# An antibody Fv against an archaeal lipoate–protein ligase

The target, lipoate–protein ligase from Candidatus Thorarchaeota: MELLKVRFMRESSYKIPDGKLVKVKLQVSVGQIENIKILGDFFLHPEEAIQNIEEALIGAPEDENIIETRISNTLAEMEASFIGATARDIAKTIMIAWEANDL

The starting Fv: VH: QITLKESGPTLVKPTQTLTLTCTFSGFSLSIRGVLVSWIRQPPGKALEWLASIFRKGNTVNNPSLKSRLTVTKDTSKNQVVLTMTNMDPVDTATYYCARFSFGVGRPSAFDIWGQGTLVTVSS VL: DIQMTQSPSSLSTSVGDRVTITCRASQDIYNELAWYQQKPGKAPKLLIYAASTLQSGVASRFSGSGSGTDFTFTISSLQPEDVATYFCQQTISFRATFGQGTKLEIK

The predicted pose of the binder on its target:
């Protein structure tokens, strides 16, 4: 019997052409984002908006367009912007992490 | 049983600051996938979302009101507090606190509402 | 902001009739839409989420359909206790927006 169902964090790194590095740590359950951390050497202004972006992604399905839309909506809500990355770049990095094996 | 209850003044004069407290039980804001929001409804009119507060204390505010709104929480007391400055008669409404559920295995919706408190703004 | 446009604004019909209310979003919200019932003097009650999923404890005469921008809420056979105002809400953004409501009455 497995008393603790350990769900390994999926990880990815994506170097944006002519841009910055994006790194994602992802935990998925029942086809939905359970937990996410977005990292990298891009800038986000205001930087506090990263928490709102990560919260907005909780429960998102494996769909790059839905994920990008949630990120973009959150940027508008927080009057925030990335420098060195885009909402699409972040969504792409998440999809790469999602497709990684759960090892 | 999950409950939320709004408390605070029911009559406020124009220009005064309104402070409302939402006291909740049966869940914790420490869990992922829930947040608490303030939503108001002027008599006979549509619901208007005001602001939301997440487990880490981050917020999102209605941009048409954002300079007037502050939302804070006290996790140890299971309370969320709305402060709204410069009240005007057009702000007369029933004020609700509600839980928005999101995340794995939950509705994405306001699944639990307080009973609401009518706040009248009058000279 | 994502506008939610609801139709009709009011409806008067007979017990046993089929009721249909529509909701349109100003942009693609996929299936991220909820329907609420609000009786006079009461807080809203969640009926449907994810466009078509019935909340636990909600009568099966209530249903929802649609995706993208166009959504429909249906009561298959109106009962006297269904007199209320009904609202849609997009759930894709934490900046919540609601339809203006449909007041349902029995004639």
């Amino acid at each position: 019997m497995e008393l603790l169902k350990v769900r390994f964090m999926r990880e990815s790194s994506y170097k944006i052409p002519d841009g910055k590095l994006v790194k994602v740590k992802l935990q998925v359950s029942v086809g939905q984002i359970e937990n996410i951390k977005i990292l990298g050497d891009f800038f986000l202004h205001p930087e506090e908006a990263i928490q709102n972006i990560e919260e907005a992604l909780i429960g998102a399905p494996e769909d790059e367009n839905i994920i990008e839309t949630r990120i973009s909506n959150t940027l508008a809500e927080m009057e925030a912007s990335f420098i060195g990355a885009t909402a699409r770049d972040i969504a792409k990095t998440i999809m790469i992490a999602w497709e990684a094996n759960d090892l | 049983q999950i409950t939320l209850k709004e408390s605070g003044p029911t009559l406020v004069k124009p220009t005064q600051t309104l402070t409302l407290t939402c006291t909740f039980s049966g869940f914790s804001l420490s869990i992922r996938g829930v947040l608490v929001s303030w939503i108001r409804q002027p008599p006979g009119k549509a619901l208007e979302w005001l602001a939301s507060i997440f487990r880490k204390g981050n917020t999102v505010n209605n941009p048409s009101l954002k300079s007037r709104l502050t939302v804070t929480k006290d996790t140890s007391k299971n309370q969320v507090v709305l402060t709204m400055t410069n009240m005007d008669p057009v702000d007369t409404a029933t004020y609700y606190c509600a839980r928005f559920s999101f995340g794995v295995g939950r509705p994405s919706a306001f699944d639990i509402w307080g009973q609401g408190t009518l706040v009248t703004v009058s000279s | 902001d994502i506008q939610m446009t609801q139709s009709p604004s009011s409806l008067s019909t007979s017990v046993g009739d089929r009721v249909t209310i529509t909701c349109r979003a100003s942009q693609d919200i996929y299936n991220e839409l909820a329907w609420y019932q609000q009786k006079p003097g009461k807080a809203p009650k969640l009926l449907i989420y994810a466009a078509s999923t019935l909340q636990s404890g909600v009568a099966s005469r209530f249903s929802g359909s649609g995706s993208g921008t166009d959504f429909t809420f249906t009561i298959s056979s109106l009962q006297p206790e269904d007199v209320a105002t009904y609202f849609c809400q997009q759930t894709i953004s934490f900046r919540a927006t609601f339809g203006q409501g449909t007041k349902l009455e029995i004639k």

The site spanned a helical face of the target, including Asn52, Glu55, Ala56, Ile66, Arg70 and Glu77, a loop at Ile58, and a mostly strand region from Ser29 to Asn35. Antibody residues are marked heavy or light, and numbering is sequential along each chain. All structures and binding outcomes here were predicted computationally, and none was measured in an experiment. Each mutant was built on and compared with the baseline, the best design up to that point.

## CDR-L3 and the loops facing the strands

Swapping light Phe94 to Met reduced predicted binding. In CDR-L3, the phenyl ring had rested against target Glu55 and Ala56, with a backbone hydrogen bond to target Glu77. The mutant could not be placed reliably, so it is only an inference that a flexible chain was a poor substitute for a flat ring.

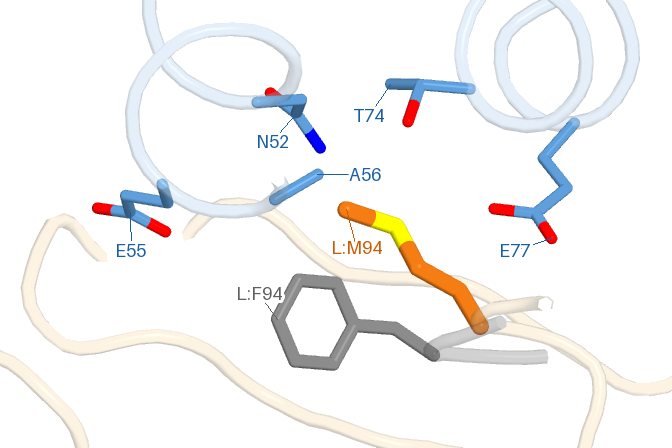
Light Phe94 to Met, with the old side chain in gray, the new one in orange, and target residues including Glu55, Ala56 and Glu77 in blue. Each close-up shows one of several predicted models, with close polar atoms joined by dashes; the text follows the consensus of the predictions, so the two can differ.

With heavy Arg32 to Tyr, in CDR-H1, predicted binding was greatly reduced. The arginine had lain against target Asn35 and hydrogen-bonded to it. No dependable complex emerged with tyrosine, whose rigid ring probably could not mimic that long, flexible donor.

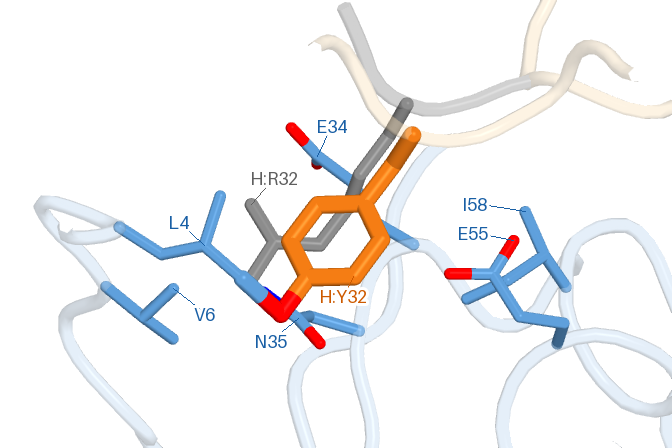
Heavy Arg32 to Tyr, near target Glu34, Asn35, Glu55 and Ile58.

Light Phe94 to Tyr sharply reduced predicted binding, and left the docking uncertain. The swap added only a hydroxyl, which suggests that the tip of the ring, by target Glu55 and Ala56, had little spare room or no suitable partner for it.

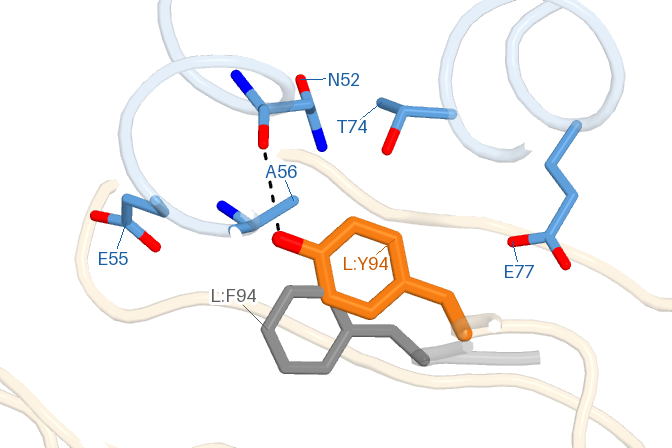
Light Phe94 to Tyr, among target Glu55, Ala56, Thr74 and Glu77.

Next door, light Ser93 to Asp greatly reduced predicted binding. The serine had hydrogen-bonded to target Glu77. The mutant's geometry was unresolved, but a carboxylate would be expected to lose that bond and repel the glutamate.

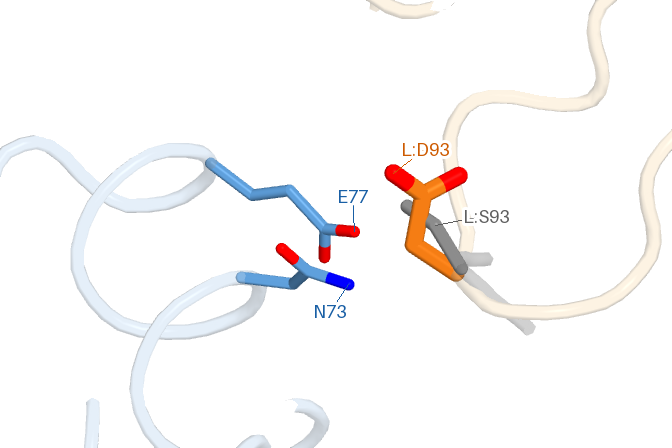
Light Ser93 to Asp, overlaid on the baseline's pose, with target Asn73 and Glu77.

In CDR-H3, heavy Val104 to His left predicted binding much reduced. Valine had nestled against target Ser29, Val30, Gln32 and Glu34. A larger, polar ring plausibly fitted that patch badly, though there was no trustworthy structure to confirm it.

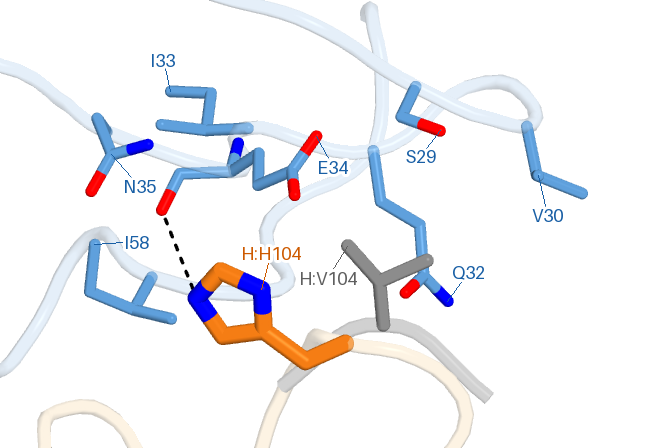
Heavy Val104 to His, beside target Ser29, Val30, Gln32 and Glu34.

Light Gln27 to Lys together with light Ser93 to Lys strongly reduced predicted binding. The glutamine, in CDR-L1, had only grazed target Asn73, whereas the serine had bonded to target Glu77. Lysine might seem a natural partner for glutamate, yet the pair gave no convincing complex, and the two effects could not be separated.

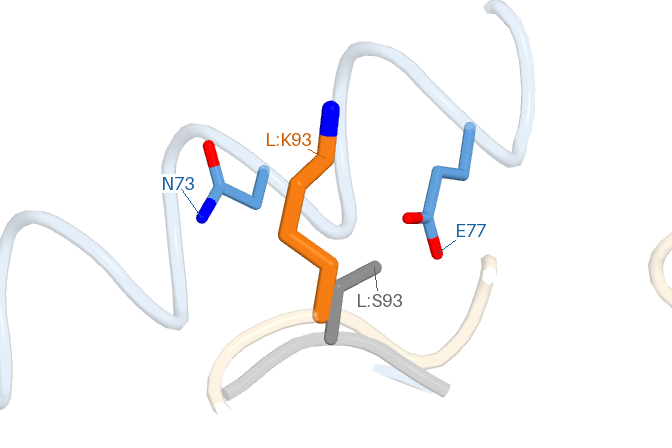
Light Ser93 to Lys, with target Asn73 and Glu77.

After light Phe94 to His, predicted binding was essentially unchanged. Histidine kept the contact with target Ala56 and the backbone bond to target Glu77. It gave up packing on target Glu55, while light Tyr30 picked up target Asn65. Alongside Met and Tyr, this suggested a preference for a flat ring no bigger than phenylalanine's. The swap was not kept.

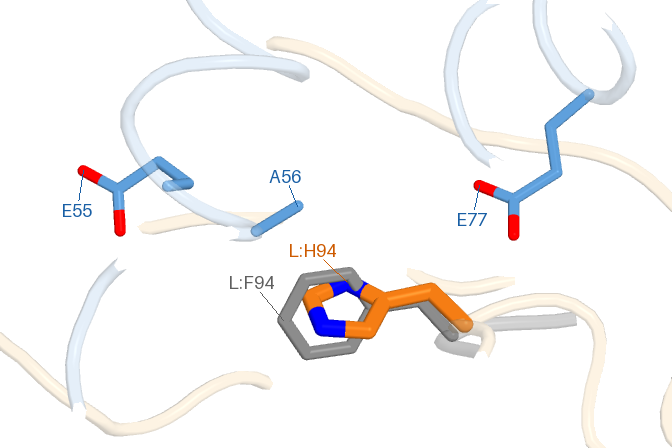
Light Phe94 to His, with target Glu55, Ala56 and Glu77.

Combining heavy Arg32 to Ala with light Ser93 to Lys reduced predicted binding by a wide margin. The side chains that had bonded to target Asn35 and Glu77 were both replaced, and the Fv found no clear placement. Either swap, or both, could have been responsible.

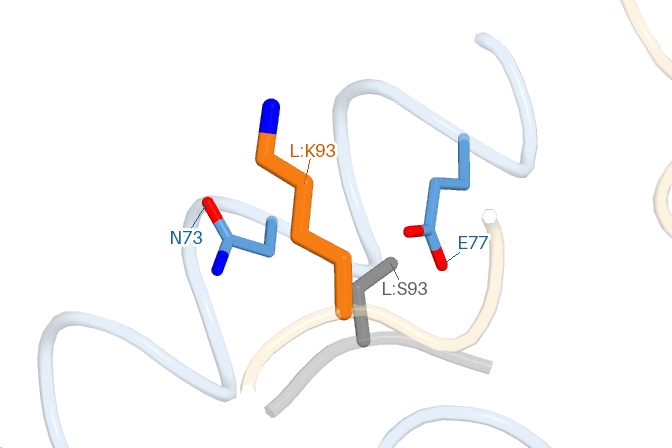
The light Ser93 to Lys swap of this double mutant, beside target Asn73 and Glu77.

## CDR-L1 and the helical face

Light Tyr30 to Phe improved predicted binding, and this mutant replaced the starting Fv as the baseline. Tyrosine had leaned on target Ile66, whereas phenylalanine lay across target Asn65, Ile66 and Thr69. Without a hydroxyl needing water or a bonding partner, the ring could presumably settle closer to the helix.

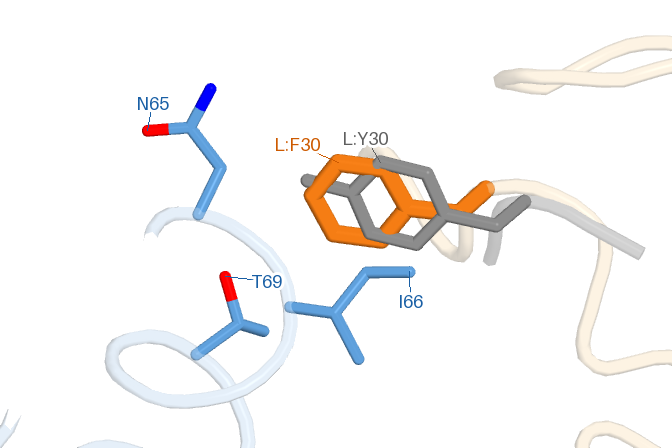
Light Tyr30 to Phe, against target Asn65, Ile66 and Thr69.

## Around CDR-H2 and CDR-H3

Heavy Val60 to Ile, in CDR-H2, left predicted binding about the same. Both side chains merely brushed target Asn52, Glu77 and Met78, so the extra carbon appeared to add little. The baseline kept valine.

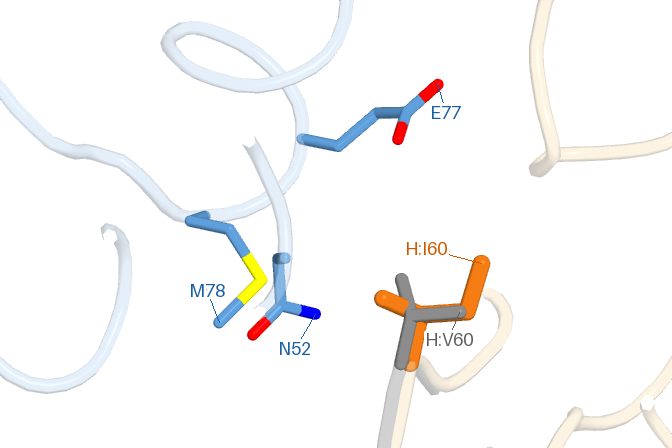
Heavy Val60 to Ile, near target Asn52, Glu77 and Met78.

Heavy Gly103 to Ser greatly reduced predicted binding. The glycine's faint contact with target Ile58 does not explain so large an effect, and the mutant had no reliable structure. CDR-H3 may have needed a backbone conformation, or a close approach, that a side chain would hinder.

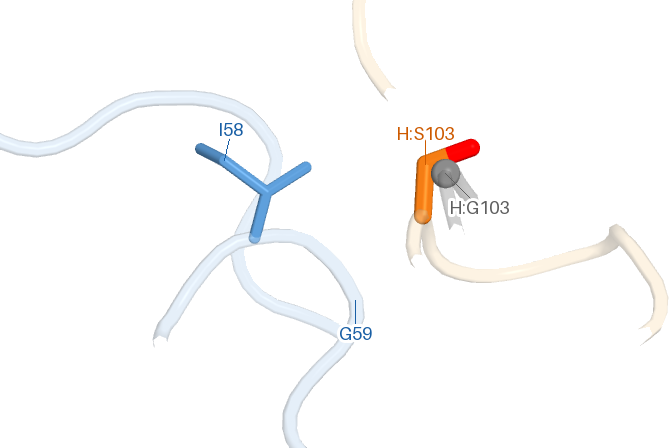
Heavy Gly103 to Ser, overlaid on the baseline's pose, with target Ile58 and Gly59.

The swap of heavy Val104 to Tyr reduced predicted binding. Valine's fit against target Ser29, Val30, Gln32 and Glu34 gave way to an ill-defined complex. Rings seemed unsuited here, although size cannot be the whole reason, since the smaller histidine had cost more on the earlier baseline.

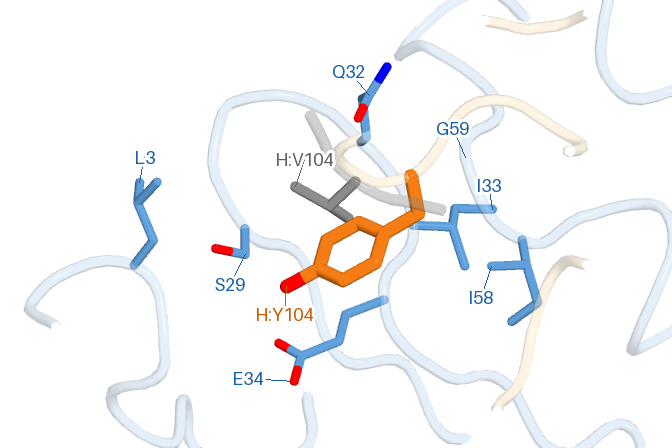
Heavy Val104 to Tyr, among target Ser29, Gln32, Glu34 and Ile58.

With heavy Val60 to His, predicted binding was effectively unchanged, and the baseline stood. Histidine packed against target Asn52, Glu77 and Met78, which valine had hardly reached, and hydrogen-bonded to the asparagine and glutamate. However, heavy Asn58 lost its bond to target Asn52, and light Phe94 its backbone bond to target Glu77. The new contacts may simply have displaced old ones.

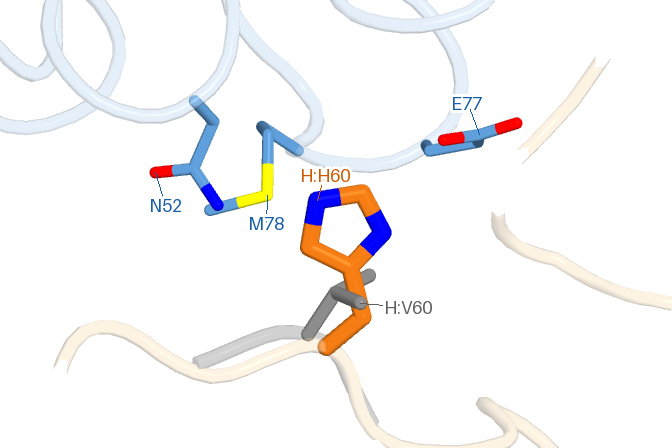
Heavy Val60 to His, with target Asn52, Glu77 and Met78.

Heavy Arg55 to Ser and heavy Lys56 to Ser, made together, improved predicted binding, and both entered the baseline. The arginine had formed a salt bridge with target Glu55, while the lysine had sat near the like-charged target Lys37. Now both serines hydrogen-bonded to target Glu55, and heavy Asn58 bonded to target Gln51. Heavy Arg32, meanwhile, stopped packing on target Asn35 and came near target Lys37. Short, neutral donors may have satisfied the glutamate with less repulsion overall, but neither swap was tested alone.

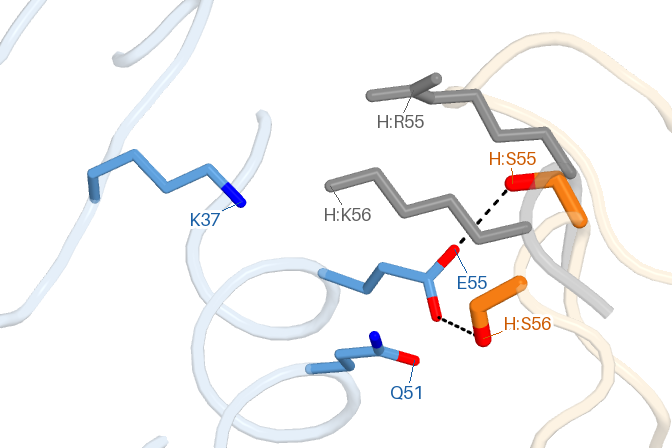
Heavy Arg55 to Ser and heavy Lys56 to Ser, with target Lys37, Gln51 and Glu55.

Pairing heavy Val104 to Ala with light Phe94 to Tyr reduced predicted binding severely. Alanine lost valine's packing on the strand region, instead touching target Ile58 and making a backbone bond to target Gln32, a bond that heavy Gly105 lost. The tyrosine lay against target Thr74 and Glu77, where phenylalanine had met target Ala56. Elsewhere, heavy Asn58 let go of target Gln51, and new contacts from heavy Arg32 and Phe54 did not compensate. The tyrosine swap had already been very costly alone, so alanine's share remained unknown.

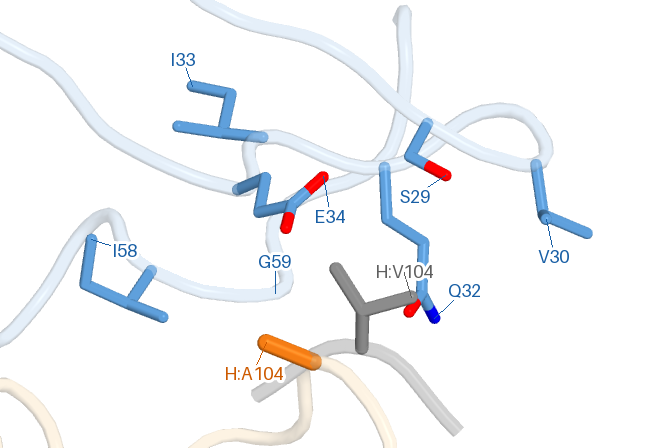
Heavy Val104 to Ala, near target Ser29, Val30, Gln32, Glu34 and Ile58.

Heavy Val60 to Ile, tried again with the two serines in place, improved predicted binding and was carried forward. Its own contacts do not explain why: it only skimmed target Glu77. Elsewhere, light Ile92 gained a backbone bond to target Asn73 and heavy Arg32 moved clear of target Lys37, although heavy Asn58 lost its bond to target Gln51 and light Ser93 its packing on target Asn73. A small resettling of the Fv, dependent on the altered CDR-H2, could explain why the same swap had earlier been neutral.

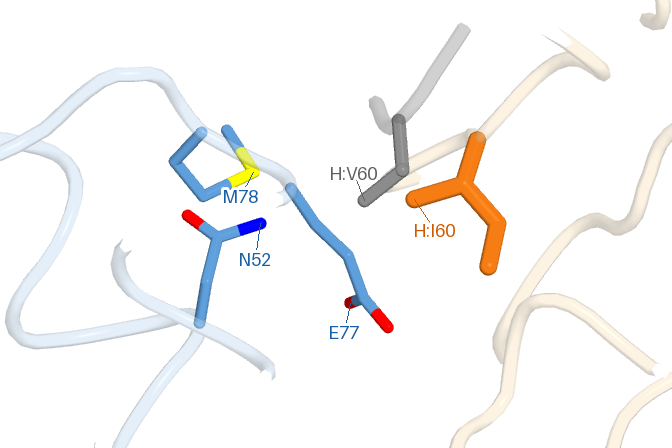
Heavy Val60 to Ile, beside target Asn52, Glu77 and Met78.

Changing heavy Phe54 to Lys reduced predicted binding. Lysine still lay against target Glu55, as the ring had, and added a hydrogen bond to target Asn52, but heavy Ser56 lost its bond to target Glu55. The ring may have helped hold the loop in position, and it was retained.

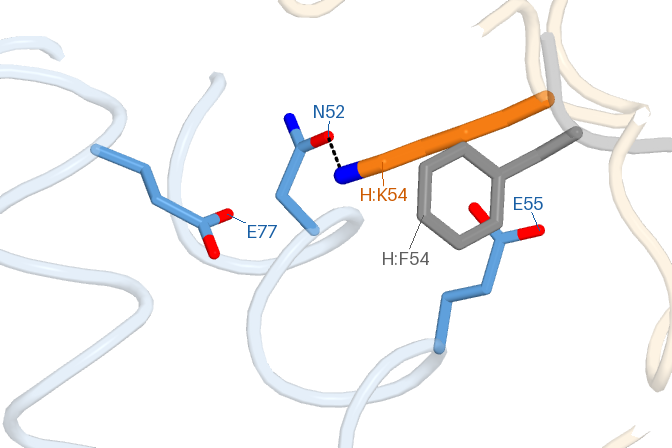
Heavy Phe54 to Lys, with target Asn52, Glu55 and Glu77.

## The whole interface

The best design overall carried light Tyr30 to Phe, heavy Arg55 to Ser, heavy Lys56 to Ser and heavy Val60 to Ile. Its predicted binding was greatly improved over the start, with moderate confidence in the modelled interface.

Its sequence: VH: QITLKESGPTLVKPTQTLTLTCTFSGFSLSIRGVLVSWIRQPPGKALEWLASIFSSGNTINNPSLKSRLTVTKDTSKNQVVLTMTNMDPVDTATYYCARFSFGVGRPSAFDIWGQGTLVTVSS VL: DIQMTQSPSSLSTSVGDRVTITCRASQDIFNELAWYQQKPGKAPKLLIYAASTLQSGVASRFSGSGSGTDFTFTISSLQPEDVATYFCQQTISFRATFGQGTKLEIK

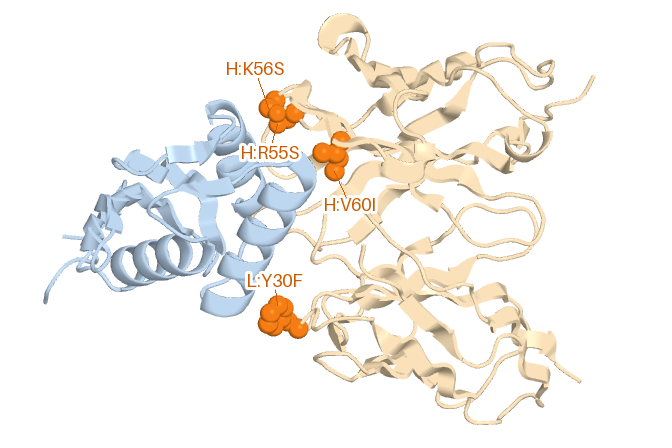
The final complex, with the target in pale blue, the Fv in pale orange, and side chains that differ from the start as orange spheres.

On the helical face, the predictions favored compact rings: phenylalanine at light 30 against target Asn65, Ile66 and Thr69, and phenylalanine or histidine at light 94 against target Ala56. Light Ser93 supplied a small, neutral donor to target Glu77, and light Glu32, never varied, formed a salt bridge with target Arg70.

Around target Glu55, they favored heavy Phe54 with serines at heavy 55 and 56 and, in that setting, isoleucine at heavy 60. Toward the strands, they favored heavy Arg32 bonding to target Asn35, glycine at heavy 103 and a compact, branched valine at heavy 104, next to the untested heavy Phe102 on target Ile58.

The predictions argued against tyrosine at light 30, light 94 or heavy 32, methionine at light 94, lysine at heavy 54, serine at heavy 103 and rings at heavy 104. They also disfavored an acid at light 93, and possibly lysine there, although that was tested only alongside other swaps.